The target is 2'-5' RNA ligase from Azospira.

Target sequence: MLQATDAFTLACRHDDFSDWHQGRRRYAVWAIAADTPALTAAVDSLKAQLAPWLLPGYRRQPHITVALGGFPAPARQRADDYSPACLAAQVAALERAAPQPFSLELGPCATFASAPYLAVGGDGPSLLQLRQALLDSHPERDDFPYTPHLTLGLYGDTYPLAPMQARLQGLAPEPGLALPVRHLDLMTYAADTIGGPLHTVARFDLQQRRLEAEAQALAGLFTQL

Starting minibinder: MSRSERIDKAFEELRNIKKYMYSGDPRRVVLFKRARAAALKKYNLPDTPEIEERLERAGLLHD

Co-folded model of the target and the binder:
Amino acid sequence: MLQATDAFTLACRHDDFSDWHQGRRRYAVWAIAADTPALTAAVDSLKAQLAPWLLPGYRRQPHITVALGGFPAPARQRADDYSPACLAAQVAALERAAPQPFSLELGPCATFASAPYLAVGGDGPSLLQLRQALLDSHPERDDFPYTPHLTLGLYGDTYPLAPMQARLQGLAPEPGLALPVRHLDLMTYAADTIGGPLHTVARFDLQQRRLEAEAQALAGLFTQL
Amino acid sequence: MSRSERIDKAFEELRNIKKYMYSGDPRRVVLFKRARAAALKKYNLPDTPEIEERLERAGLLHD
């Protein structure tokens, strides 16, 4: 529980985040696309209700990030670069883990400092199996907690978190909305654009235990000119 | 407010912000550094090696 005097949202601005990306143009993440018609409708409704507190222009499609990739590059020179060798090691670990399709539940609403979100329930063990396989060769080297979530937007200003949590408590339906998971996607987005769209460049099929990608799109991911 | 009390307040604020951050945000380190700078300024605390050592011991130095 937040103490009322100590916590506020972080105001997100349309900022290119050059201190983060340091000139690298695209960022890659492993995520689950959360795009069923029922989820899309519920997310659109929630975004509309939260719009007064959110940064306008958020264009990311509904998704659940499972693990970070990094800034694609032909070879890893910085700790947060993401090379073909990084991808290959992660895919091999996914194949060895032999995951199966599973189901998640989205809801209720909750909040981070920067963003309100739908919480993720359902088959948590299967989700963590995917994440652990991805982290095996590509650890996230800090102690920020992993909280699986579907982001609803980014806060546009500084608001007290306790009133925001109260506002969120009544918004999402109970029980949560079902999300069948059959693929794990490698997605990219423009690093210099807040809330820009996601582009799937490869999909790991959980049933067939195989990465599906157009070779040209995958090769293009690691070329920066 | 004493220097010790200002440090305690700043660190409590940062621990609460960190609790509401998450590993799935690739900008989390930059966002936390920005929040840290703001908290130090709010409580009139200079960014000295002593303060950075205290932040590190508290798990609040993400560089």

All structures and outcomes here are computed predictions, unverified by experiment.

## Trial 1

Problem: The starting design is the first reference, and its Ala35 makes no steady target contact. What does A35F do to predicted binding?

Solution: Essentially nothing. Phe35 reaches target Leu10 without evident benefit, and the reference stands.

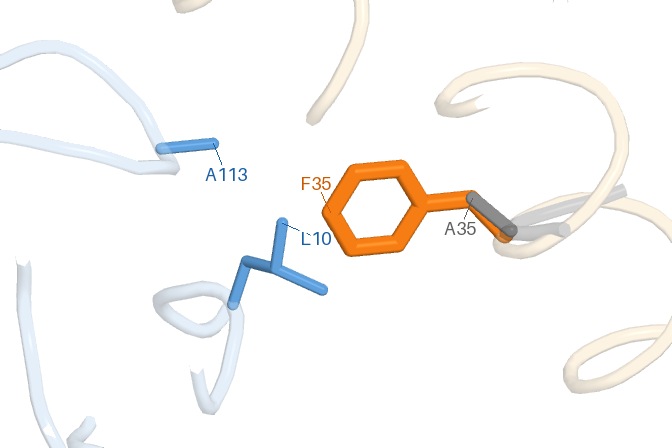
A35F, with the old side chain gray, the new one orange, and target Leu10 and Ala113 blue. Each close-up shows one of several predicted models, with close polar atoms joined by dashes; the description keeps to bonds found in a majority of the models.

## Trial 2

Problem: Binder loop residue Asp25 has no steady target partner. Is D25I predicted to improve on the reference?

Solution: No, it is a step backward. Ile25 only grazes target Ser114. Binder Ser23 loses its hydrogen bond to target Arg131, and binder Arg27 nears the like-charged target Arg60; either may contribute.

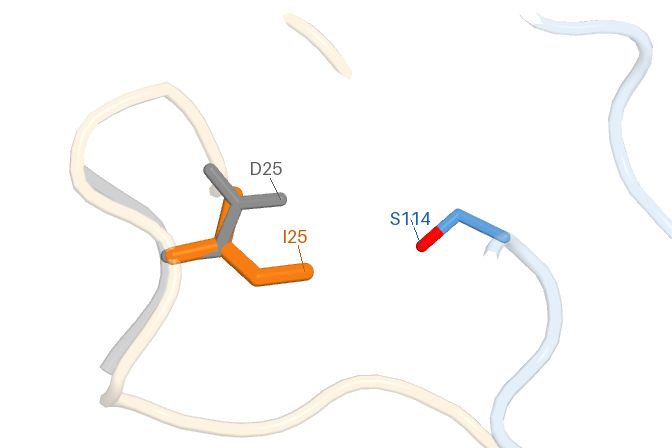
D25I beside target Ser114.

## Trial 3

Problem: Glu13, in the binder's first helix, lacks steady target contacts. How does E13A affect modelled recognition?

Solution: Recognition looks essentially the same. Ala13 also finds no partner. Binder Lys18 and Arg28 lose salt bridges to target Asp143 and Asp142, apparently at little net cost.

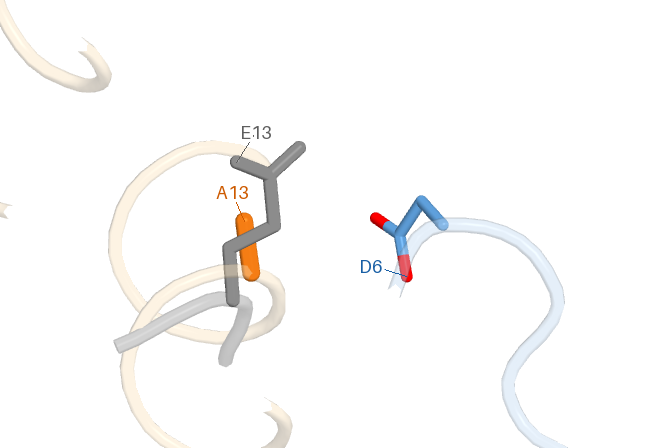
E13A with target Asp6.

## Trial 4

Problem: Binder loop residue Ser23 hydrogen-bonds to target Arg131, touches Phe144 and bonds backbone to backbone with Pro145. Is the predicted effect of S23L on affinity positive, negative or null?

Solution: Negative. Leu23 keeps the backbone bond and contacts target Glu140, Phe144 and Tyr146, but loses the Arg131 bond. Nonpolar bulk seems a poor substitute for a hydroxyl here.

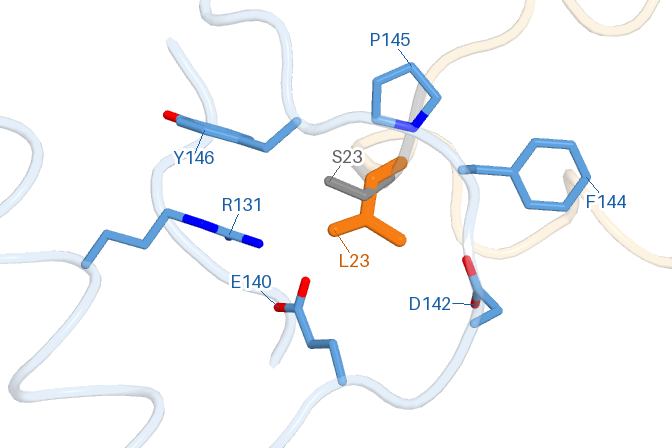
S23L among target Arg131, Glu140, Phe144 and Tyr146.

## Trial 5

Problem: E13N puts a neutral amide at the binder's unengaged Glu13. What happens to predicted binding?

Solution: It stays about the same. Asn13 makes no steady contact either, suggesting that this position lies outside the interface.

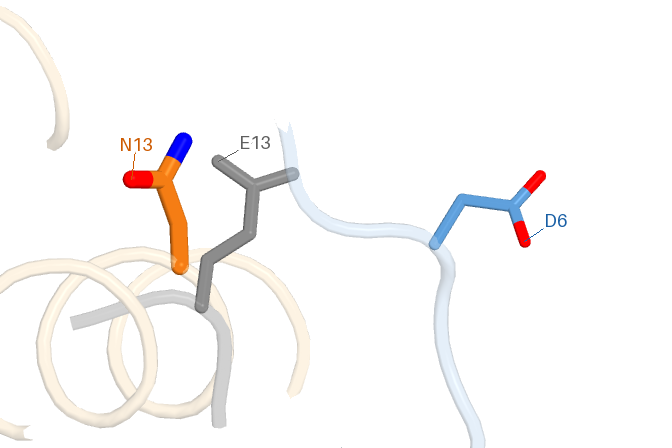
E13N with target Asp6.

## Trial 6

Problem: In the binder's loops, Tyr22 rests against target Phe112 and His149, and His62 against target Phe144. Is Y22N+H62F a predicted improvement?

Solution: Yes, and it becomes the reference. Asn22 still touches target Phe112 and now hydrogen-bonds to His149, while binder Phe62 contacts target Asp143 and Phe144. Binder Ser23 trades its bonds with target Arg131 and Pro145 for one to the Thr147 backbone, and binder Arg28 gains a salt bridge to target Glu140. Better polar pairing may help, but neither change can be credited alone.

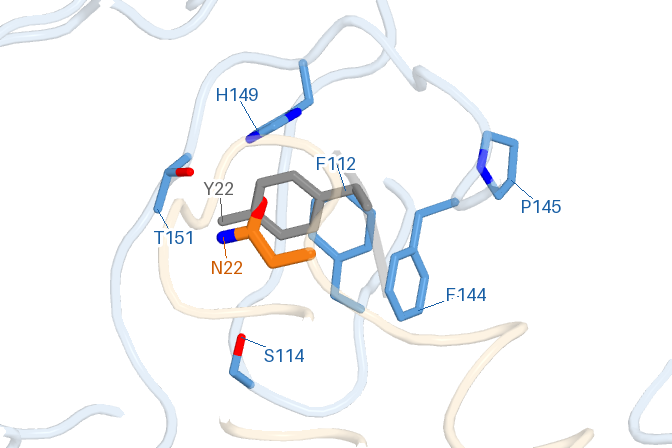
Y22N with target Phe112 and His149.

## Trial 7

Problem: Arg28, in the binder's second helix, forms salt bridges with target Glu140 and Asp142 and touches Phe144. How does R28P affect modelled recognition?

Solution: Recognition suffers. Pro28 merely brushes target Phe144. Losing the positive charge beside an acidic loop probably hurts, and proline may also distort the backbone.

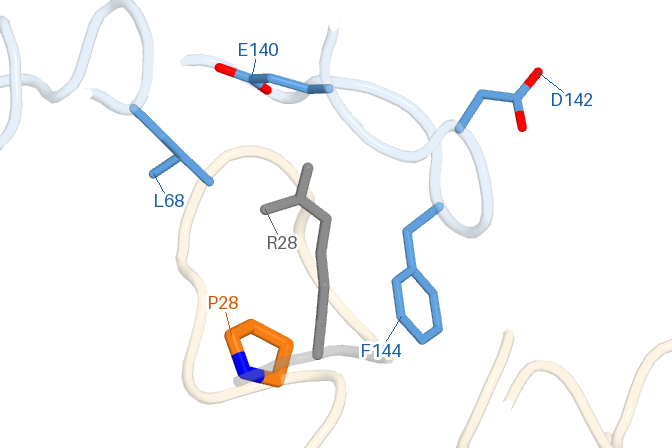
R28P with target Glu140, Asp142 and Phe144.

## Trial 8

Problem: Tyr20, in the binder's first helix, contacts target Phe112, Ala113 and Leu161, with a backbone hydrogen bond to Ala113. Is the effect of Y20L on computed affinity positive, negative or null?

Solution: Positive, so Y20L joins the reference. Leu20 keeps all but the contact with target Leu161. Leucine may fit this nonpolar patch more comfortably, though the contacts do not explain the gain.

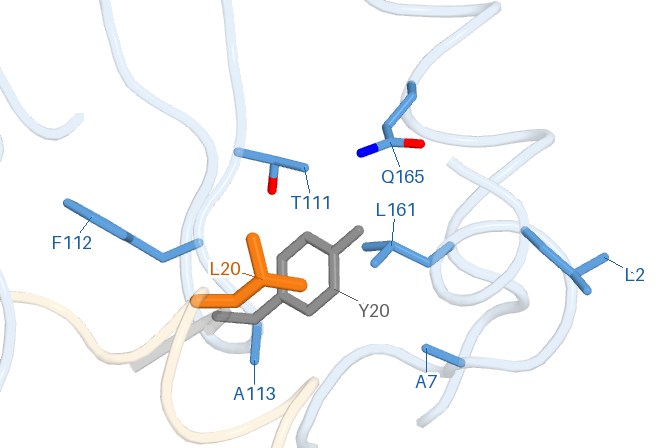
Y20L with target Phe112, Ala113 and Leu161.

## Trial 9

Problem: Binder Leu20 lies against target Phe112 and Ala113, and binder Val30, in the second helix, against target Trp20. What does L20M+V30I do to predicted binding?

Solution: Little, so the reference stands. Met20 adds target Thr111 and Leu161, and Ile30 adds target Asp19. Binder Pro26 loses its backbone hydrogen bond to target Trp20, possibly offsetting these gains.

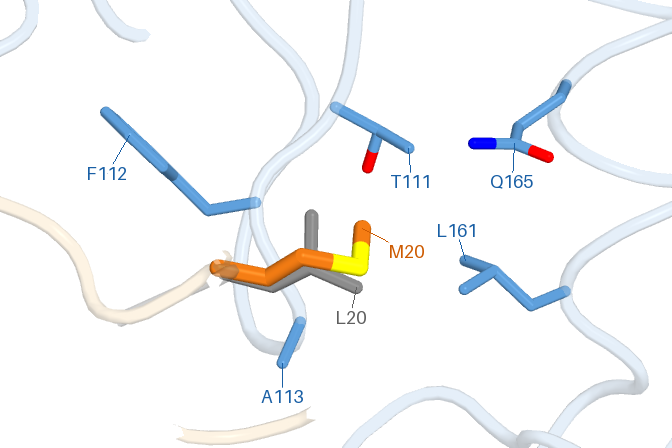
L20M with target Thr111, Phe112, Ala113 and Leu161.

## Trial 10

Problem: In the binder's helices, Lys19 grazes target Pro145 and Phe32 leans on target Phe144. Is K19Q+F32W predicted to beat the reference?

Solution: No, they are roughly equal. Both positions keep their contacts, and the larger ring finds no new partner.

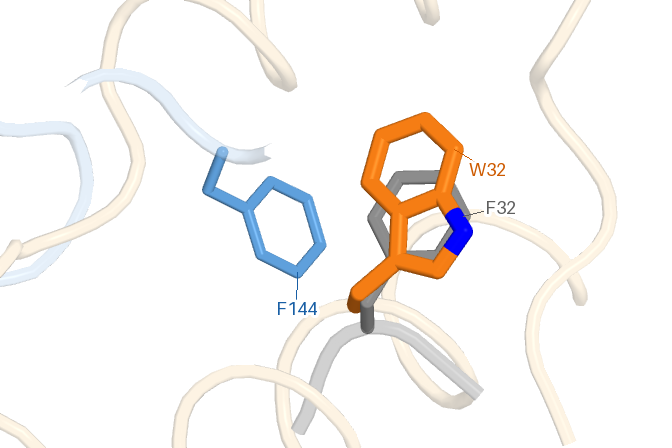
F32W beside target Phe144.

## Trial 11

Problem: Binder loop residue Arg27 lies against target Phe17 and Trp20. How does R27N affect modelled recognition?

Solution: Recognition suffers greatly. Asn27 touches both residues, but a short polar side chain probably covers their rings poorly. Binder Arg28 also loses its salt bridge to target Glu140.

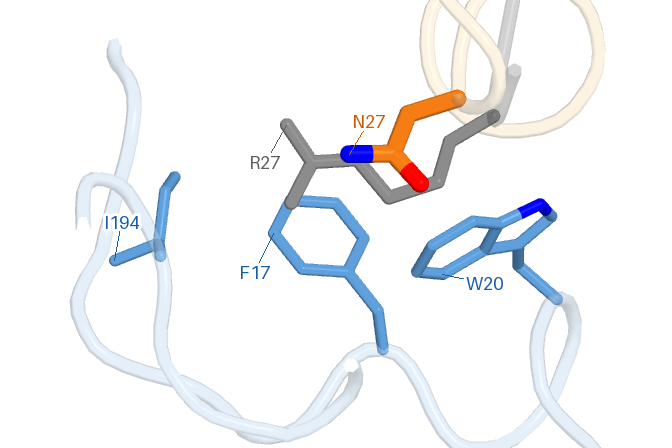
R27N with target Phe17, Trp20 and Ile194.

## Trial 12

Problem: R27L swaps the same arginine, beside target Phe17 and Trp20, for a branched hydrocarbon. Is the expected effect on affinity positive, negative or null?

Solution: Negative. Leu27 retains both partners, but binder Arg28 again loses target Glu140. Hydrophobicity alone seems insufficient; reach or flatness may matter.

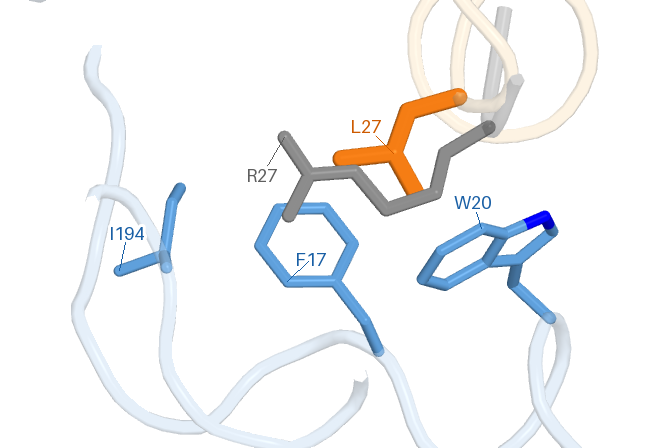
R27L with target Phe17, Trp20 and Ile194.

## Trial 13

Problem: R27F offers target Phe17 and Trp20 an aromatic ring in place of binder Arg27. What happens to predicted binding?

Solution: It improves, and R27F joins the reference. Phe27 keeps both partners and reaches target Ile194, so a broad, flat ring likely suits this hydrophobic site. Binder Arg34 also shifts a salt bridge from target Asp15 to Asp16.

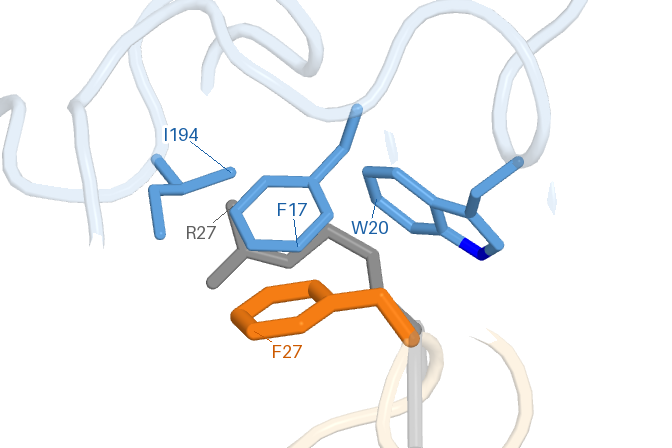
R27F with target Phe17, Trp20 and Ile194.

## Trial 14

Problem: Binder Ser23 now touches target Tyr146 and hydrogen-bonds to the Thr147 backbone. Is S23A a predicted improvement?

Solution: No, it is a large step backward. Ala23 contacts target Phe144 and Tyr146 and makes a backbone bond with Pro145, but the Thr147 bond disappears. As with leucine, the missing hydroxyl is the likely cause.

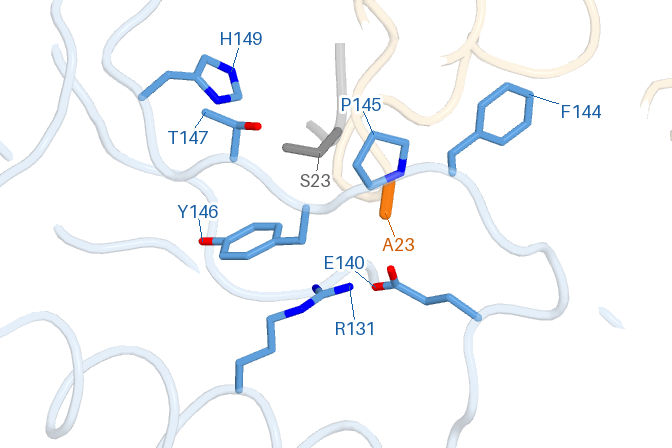
S23A with target Phe144, Pro145, Tyr146 and Thr147.

## Trial 15

Problem: Binder Ser23 engages target Tyr146 and Thr147, while binder Phe62 now rests on target Asp142 and Phe144. How does S23D+F62Y affect modelled recognition?

Solution: It looks much the same, and the reference stands. Asp23 preserves the bond to the target's Thr147 backbone, while Tyr62 keeps target Phe144 and hydrogen-bonds to Asp143. This fits a need for hydrogen bonding at position 23, although the changes could mask each other.

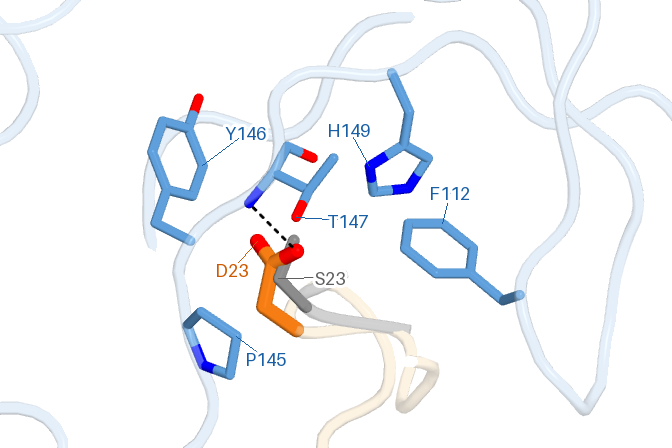
S23D with target Pro145, Tyr146 and Thr147.

## Trial 16

Problem: Binder Phe27 contacts target Phe17, Trp20 and Ile194. Is the predicted effect of F27G on affinity positive, negative or null?

Solution: Strongly negative. Gly27 hardly reaches target Phe17 and Trp20 and loses Ile194. Removing the ring probably leaves a gap and loosens the loop.

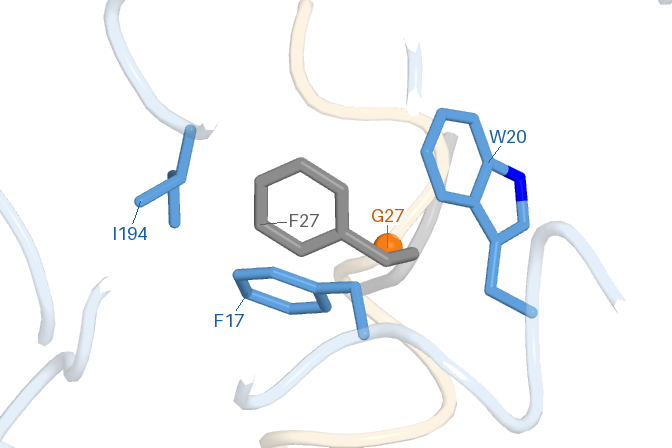
F27G with target Phe17, Trp20 and Ile194.

## Trial 17

Problem: F27M puts a flexible nonpolar chain where binder Phe27 meets target Phe17, Trp20 and Ile194. What does it do to predicted binding?

Solution: It impairs it. Met27 keeps target Phe17 and Trp20 but misses Ile194, again suggesting that shape matters.

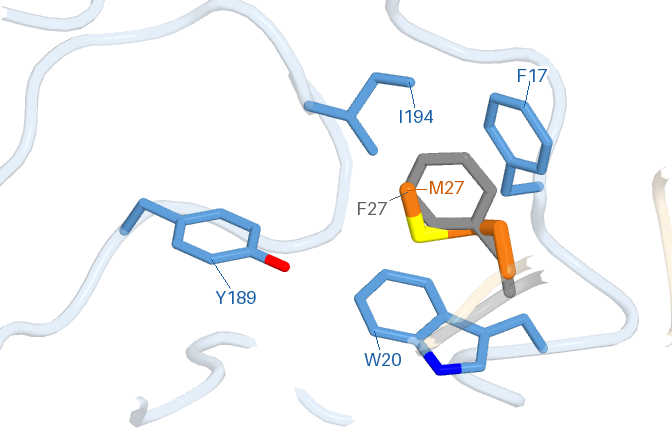
F27M with target Phe17, Trp20, Tyr189 and Ile194.

## What the target wants

The best design carries Y20L+Y22N+R27F+H62F. It is predicted to bind far better than the start, with a confidently modelled interface.

Final sequence: MSRSERIDKAFEELRNIKKLMNSGDPFRVVLFKRARAAALKKYNLPDTPEIEERLERAGLLFD

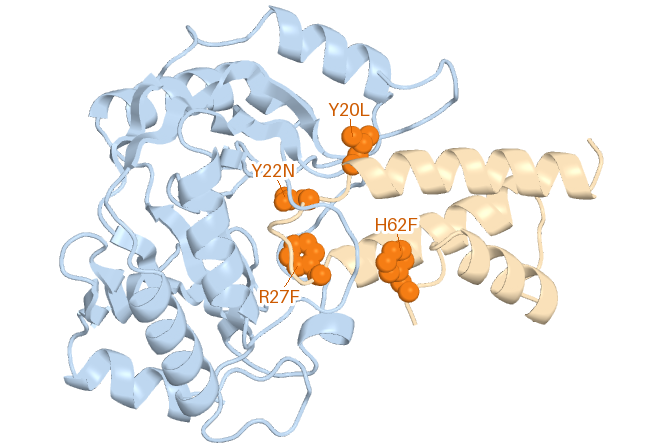
The final complex, with the target pale blue, the binder pale orange and the changed side chains as orange spheres.

The predictions favor an aromatic ring at binder position 27, against target Phe17, Trp20 and Ile194. They also favor a small hydrogen-bonding side chain at 23 for the target's Thr147 backbone, and arginine at 28 for target Glu140 and Asp142. Leucine suits position 20, beside target Phe112 and Ala113. Binder Asn22 and Phe62, facing target His149 and Phe144 respectively, are supported as a pair.

The same predictions argue against alanine or leucine at binder position 23, isoleucine at 25, proline at 28, and glycine, asparagine, leucine or methionine at 27. They show little to gain from changing position 13 or adding bulk at 30, 32 or 35.